Shaping a nanobody against a cysteine-rich CPCC domain protein

The starting design is a nanobody that meets its target, a cysteine-rich CPCC domain-containing protein from Spirosomataceae, with both its framework and its loops. All structures and binding changes here are computed, and none is measured.

Target: MTKYTCPCCGYRTMDLGPGHYEICPVCFWEDDPIQKQNPNYDGGANKVSLRAGQQNFINFGACEEDMRVYTRPPNNEELRDVDWRQLN

Starting nanobody: QVQLQESGGGLVQAGGSLRLSCAASGTIKSDYFNGWYRQAPGKQREWVAGIYSGDLTRYADFVKGRFTISRDNAKNTVFLQMNSLKPEDTAVYYCNRYDIGGVYGRVPWGKGTQVTVSS

Backbone model:
């Protein structure tokens, strides 16, 4: 089954399409459609904005520092989306 | 297979209180997240509150201390105590659960429970 790309970490980890509040098992980003549409907004399901979460994943492997205990590396089927780009 | 059922909604006047319940059937692994969400007609579903393993709780900014999420693991039930209700809180409320260590991820959405706050 083809998986959807997590907007925070760029791995294909999501079973549902955008906006269903699915939690990425790799970076623990909860796919809040309001935060996806407003990437500087930090008042939703995640207490960092999408933009900040992307940088956090690069820095320490999780969308938020407090969520590091819930993360794991991507498995062999969770490929990095070649078209995914970090937001500026 | 886990199924969720929301209950406790109803019609209340502004300033009133309601306690929502989310009962799960079936077996869930101990490492899980539970959340409350709401959707008003014509609007996107929005996150309200979450409770994580170790009972860490978080709330959307609009809650402003009015709601409290809790759970009773022995009864496999999550609650949302809603106080000081406003007409803006009118929506269908949904709970959801994500098994952090599980194979299947997010449990399917239930039917929700209607909360209507009159002025």
């Amino acid at each position: 089954m083809t998986k959807y790309t997590c907007p925070c970490c760029g791995y294909r980890t999501m079973d549902l399409g955008p906006g269903h509040y699915e939690i990425c098992p790799v970076c623990f980003w909860e796919d809040d459609p309001i935060q996806k549409q407003n990437p500087n907004y930090d008042g939703g399901a995640n207490k960092v904005s999408l933009r900040a979460g992307q940088q956090n994943f690069i820095n320490f492997g999780a969308c938020e520092e407090d969520m590091r205990v819930y993360t794991r590396p991507p498995n062999n089927e969770e490929l990095r989306d070649v078209d995914w780009r970090q937001l500026n | 297979q886990v199924q969720l059922q929301e209950s406790g909604g109803g019609l209340v006047q502004a300033g009133g209180s309601l306690r929502l319940s989310c009962a799960a059937s079936g077996t869930i692994k101990s490492d899980y997240f539970n959340g409350w969400y709401r959707q008003a007609p014509g609007k996107q579903r929005e996150w309200v509150a979450g409770i994580y393993s170790g009972d860490l709780t978080r709330y959307a900014d609009f809650v402003k201390g009015r709601f409290t999420i809790s759970r009773d693991n022995a009864k496999n039930t999550v609650f949302l105590q809603m106080n000081s209700l406003k007409p803006e809180d009118t929506a269908v409320y949904y709970c959801n659960r994500y098994d952090i260590g599980g194979v299947y991820g997010r449990v399917p959405w239930g039917k929700g429970t209607q909360v209507t706050v009159s002025s």

Numbering runs sequentially along each chain, without an antibody scheme. Framework residues Y37, R45 and W47 gather around target Y21, while the CDR loops cover target I23, F28, M67 and Y70 and reach the charged K47, E64 and D66. Each mutant builds on the current lead, initially this design.

The first mutant has F to V at position 33 and Y to F at position 98. Binder F33 rests against target I23 and E30, and Y98 lies on I23 and hydrogen-bonds to its backbone. The pair is predicted to impair binding severely. No reliable pose emerges, perhaps because both replacements take something away from I23.

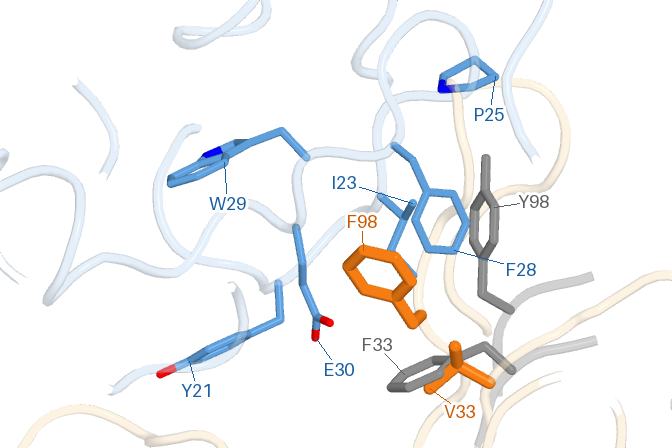
Replacements F to V at 33 and Y to F at 98, overlaid on the earlier pose near target I23 and E30, with old side chains gray, new ones orange and the target blue. Dashes in these pictures mark polar contacts in a single prediction; a bond that most other predictions lack is treated as absent in the text.

Next come D to N at position 31, F to Y at position 33 and L to R at position 56. Binder D31 has no stable contact, F33 covers target I23 and E30, and L56 grazes M67. Predicted binding is badly impaired, and with no trustworthy pose the cause is unclear.

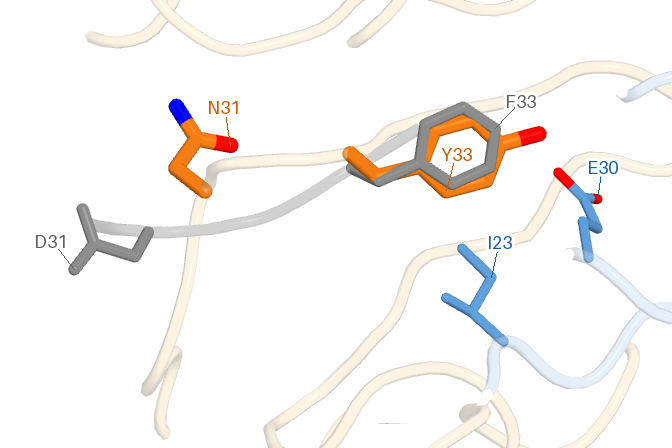
Replacements F to Y at 33 and D to N at 31, overlaid on the earlier pose by target I23 and E30.

Another mutant combines L to Y at position 56, Y to G at position 59 and I to M at position 100. Binder L56 brushes target M67, Y59 bonds to K47 through backbone, and I100 nestles against F28 and Y70. This is predicted to impair binding. G59 keeps the bond, but Y56 only skims the target, M100 just reaches Y70, and binder R58 loses its salt bridge to D66. Looser hydrophobic packing may contribute.

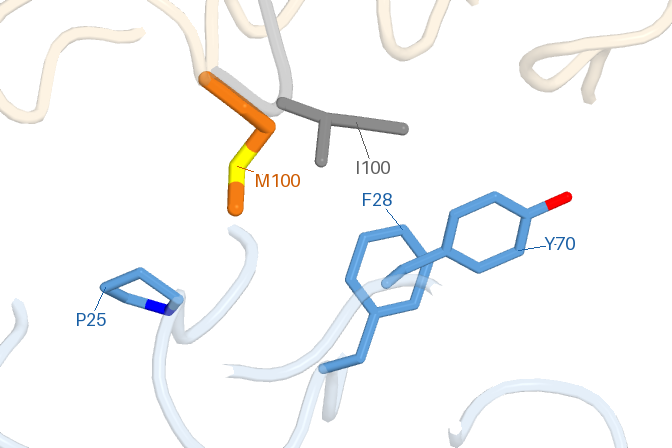
Replacement I to M at 100, beside target F28 and Y70.

Binder R58 leans on target K47 and forms salt bridges with E64 and D66, Y59 bonds to K47, and R106 skims H20, Y21 and E22. Making R to N at position 58, Y to W at position 59 and R to L at position 106 is predicted to impair binding sharply. The pose is uncertain, and losing the charge at 58 is one plausible cause.

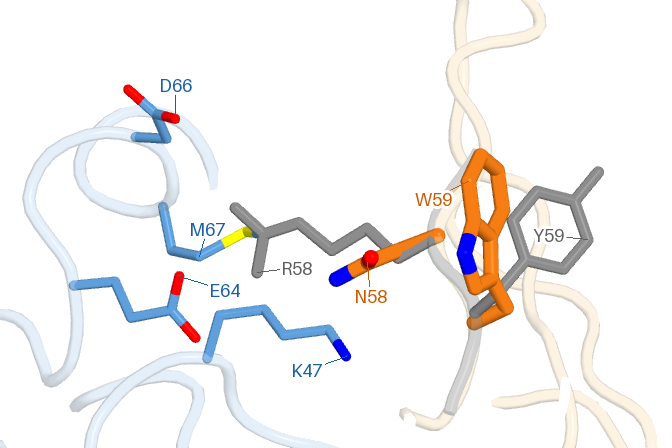
Replacements R to N at 58 and Y to W at 59, overlaid on the earlier pose near target K47, E64 and D66.

The next mutant pairs F to Y at position 33, over target I23 and E30, with Y to F at position 52, against F28, M67 and Y70. It is predicted to improve binding and becomes the current lead. Y33 keeps I23 and F52 keeps the old ring's partners, although binder S53 and Y98 lose hydrogen bonds and R58 lets go of D66. Phenylalanine may suit this greasy patch, but the credit cannot be divided.

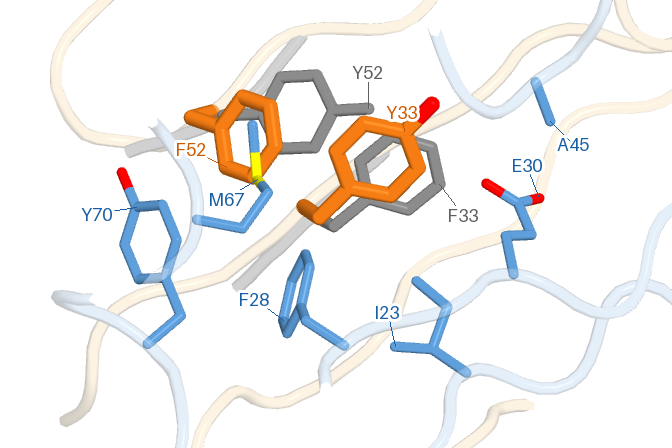
Replacements Y to F at 52 and F to Y at 33, among target I23, F28, M67 and Y70.

Now come L to F at position 56, which grazes target M67, and Y to F at position 98, which sits on I23 and F28. The prediction is greatly impaired binding, with no dependable pose. Binder Y98 has already lost its hydrogen bond, so the contacts offer little explanation.

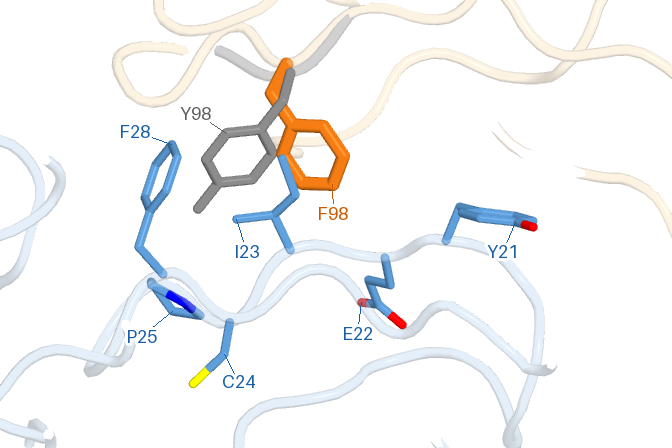
Replacement Y to F at 98, overlaid on the earlier pose near target I23 and F28.

N to D at position 34, D to G at position 55 and G to S at position 102 all alter residues without lasting target contact. Together they are predicted to improve binding, and the current lead takes them all. The new residues make no stable contact either. Elsewhere, binder Q44 meets target P33, binder D61 gains a backbone hydrogen bond with target G43, and binder W109 leaves Y21, suggesting an indirect shift in seating.

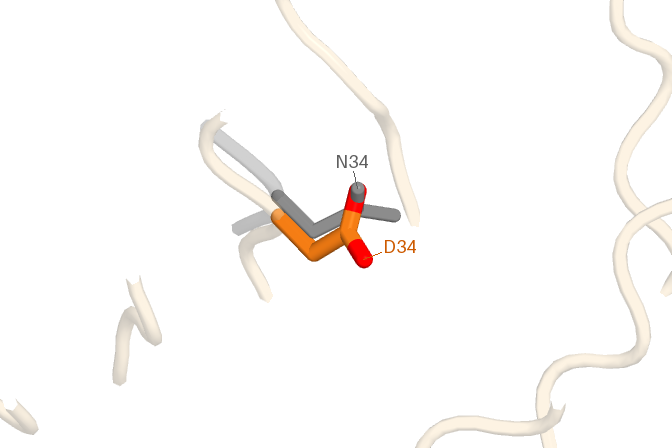
Replacement N to D at 34, with no target residue near enough to draw.

The following mutant has F to Y at position 52, on target F28, M67 and Y70, and Y to L at position 98, on I23 and F28. Binding is predicted to be heavily impaired. Y52 only brushes M67, L98 keeps just I23, and binder R58 trades target E64 for the backbone of G44 and A45. Since Y52 packs well in the starting design, the smaller residue at 98 may be letting the interface slip.

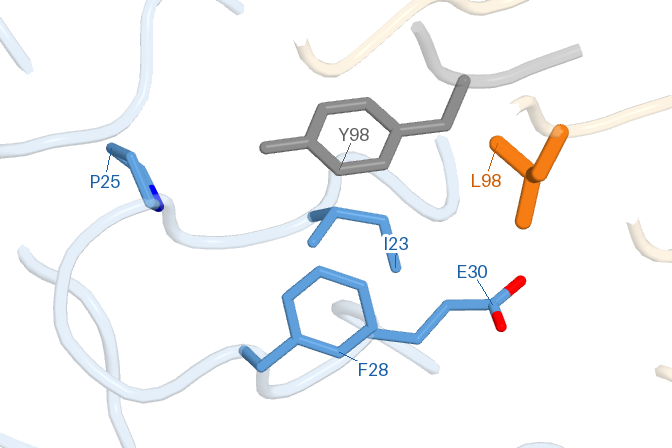
Replacement Y to L at 98, near target I23 and F28.

In the current lead, Y59 bonds to target K47, I100 contacts F28 and Y70, and R106 now bonds to the Y21 backbone and forms a salt bridge with E30. Y to E at position 59, I to P at position 100 and R to Q at position 106 are predicted to impair binding severely. E59 keeps its backbone bond, but P100 loses contact, Q106 merely rests on E22, and binder D61 leaves G43. Lost packing and lost charge pairing could both matter.

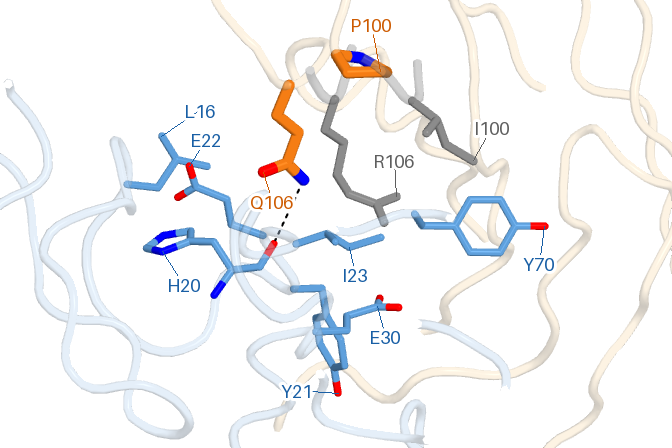
Replacements R to Q at 106 and I to P at 100, with target Y21, E22, E30 and Y70.

Next are Y to F at position 33, on target I23, and R to F at position 58, which contacts K47 and E64. The mutant is predicted to impair binding drastically and has no convincing pose. F33 is tolerated in the starting design, so suspicion falls on the ring at 58, which cannot form a salt bridge.

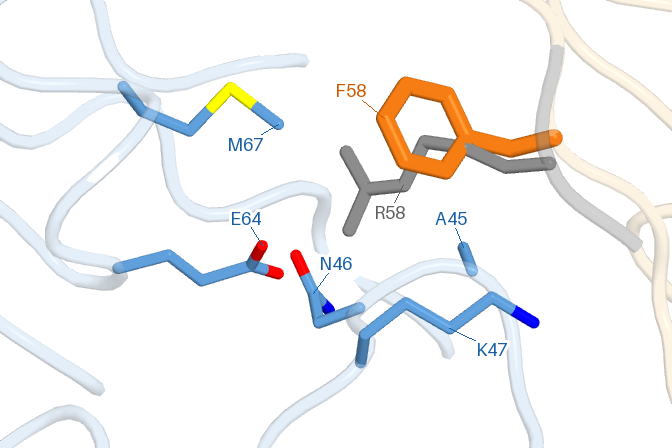
Replacement R to F at 58, beside target K47 and E64.

F to L at position 52 alters the contact with target F28, M67 and Y70, and R to Q at position 58 that with K47 and E64. Predicted binding is strongly impaired, and the pose is unresolved. Glutamine is polar but neutral, again hinting that charge matters at 58.

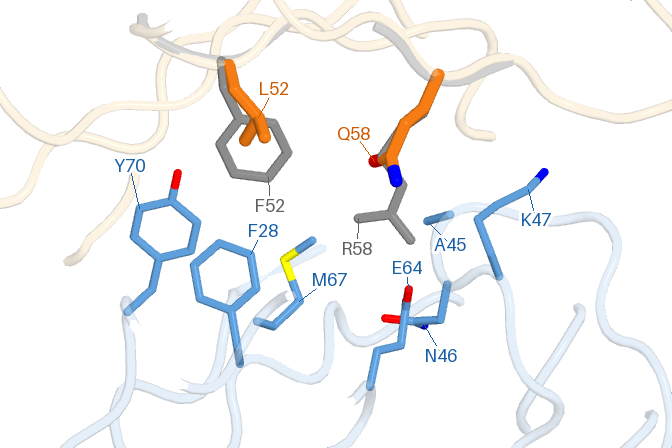
Replacements R to Q at 58 and F to L at 52, overlaid on the earlier pose near target F28, E64 and M67.

F to L at position 52 returns with I to D at position 100, where both old residues contact target F28 and Y70. This is predicted to impair binding markedly. L52 keeps the ring's partners, while D100 makes no lasting contact. New contacts from binder Y33 to target E30 and binder Y104 to target D15 do not compensate. An acid probably fits poorly beside these aromatic rings.

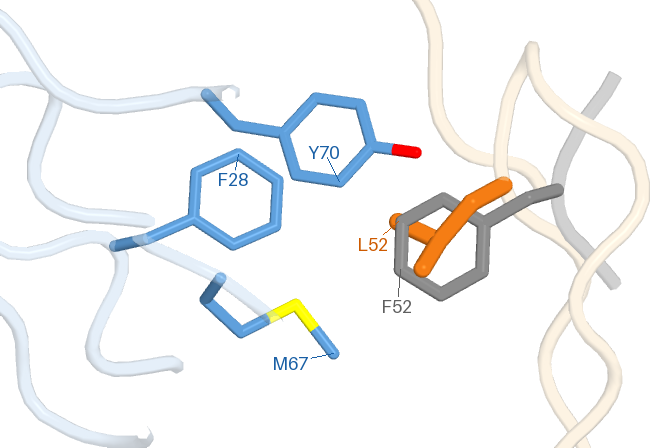
Replacement F to L at 52, against target F28, M67 and Y70.

Another mutant carries D to N at position 31, which grazes target Y70, plus V to D at position 103 and G to S at position 105, both without stable contacts. Binding is predicted to be essentially unchanged, and the current lead stays. Their contacts remain as sparse as before, which likely explains the tolerance.

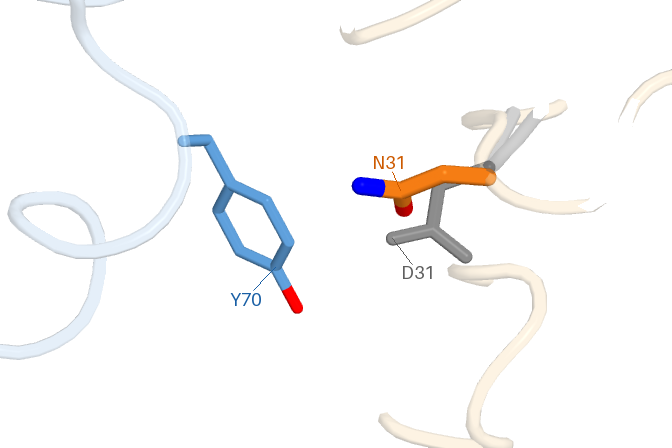
Replacement D to N at 31, near target Y70.

Y to Q at position 33 changes the ring on target I23, and F to W at position 52 the ring on F28, M67 and Y70. A large impairment of binding is predicted. Q33 only skims I23 and E30, W52 keeps just M67, and binder D61 loses a salt bridge to target K47. Glutamine may cover too little, and tryptophan may be too bulky.

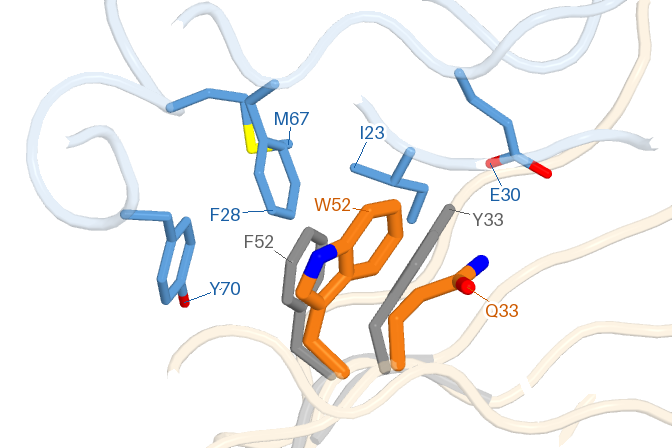
Replacements F to W at 52 and Y to Q at 33, with target I23, F28, M67 and Y70.

Binder Y33 and Y98 share target I23, Y98 also touches F28, and Y59 bonds to K47. Y to R at position 33, Y to F at position 59 and Y to E at position 98 are predicted to impair binding severely. No credible pose results, possibly because charges now flank hydrophobic I23.

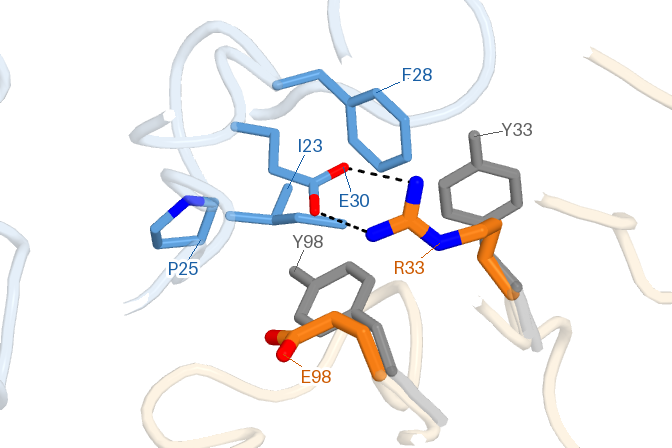
Replacements Y to R at 33 and Y to E at 98, near target I23, F28 and E30.

Y to L at position 98, on target I23 and F28, is now paired with R to N at position 106, which holds Y21 and E30. Predicted binding is greatly impaired. L98 again loses F28, N106 lies against target L16 instead, and binder Y59 and D61 lose their bonds to K47. The shorter side chains probably cannot reach the old partners.

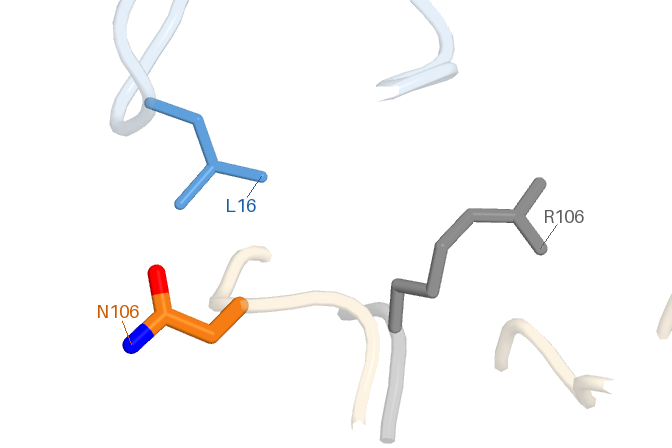
Replacement R to N at 106, beside target L16, with the old binder overlaid on the new pose.

The best design overall carries Y33, D34, F52, G55 and S102. It has a confidently modelled interface and is predicted to bind far better than the start.

Final nanobody: QVQLQESGGGLVQAGGSLRLSCAASGTIKSDYYDGWYRQAPGKQREWVAGIFSGGLTRYADFVKGRFTISRDNAKNTVFLQMNSLKPEDTAVYYCNRYDIGSVYGRVPWGKGTQVTVSS

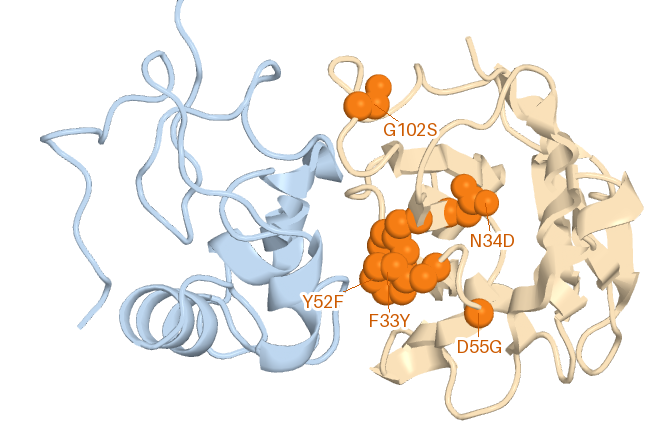
The final complex, target pale blue and binder pale orange, with side chains that differ from the start as orange spheres.

Because replacements always come in groups, the preferences at single positions are inferences. The predictions favor covering target I23, F28, M67 and Y70 with aromatic and hydrophobic side chains, best seen with binder Y33, F52, Y98 and I100. They also favor arginines at binder positions 58 and 106, paired with target E64 and E30. Framework Y37, R45 and W47, never varied, hold target Y21, while binder Y59 and D61 engage K47.

What the predictions disfavor is charge or lost coverage on the hydrophobic patch, tryptophan at 52, and neutral residues in place of either arginine. Every mutant lacking Y98 also fares much worse. There is more freedom at binder positions 31, 34, 55, 102, 103 and 105, where changes at the margins leave predicted binding intact or improve it.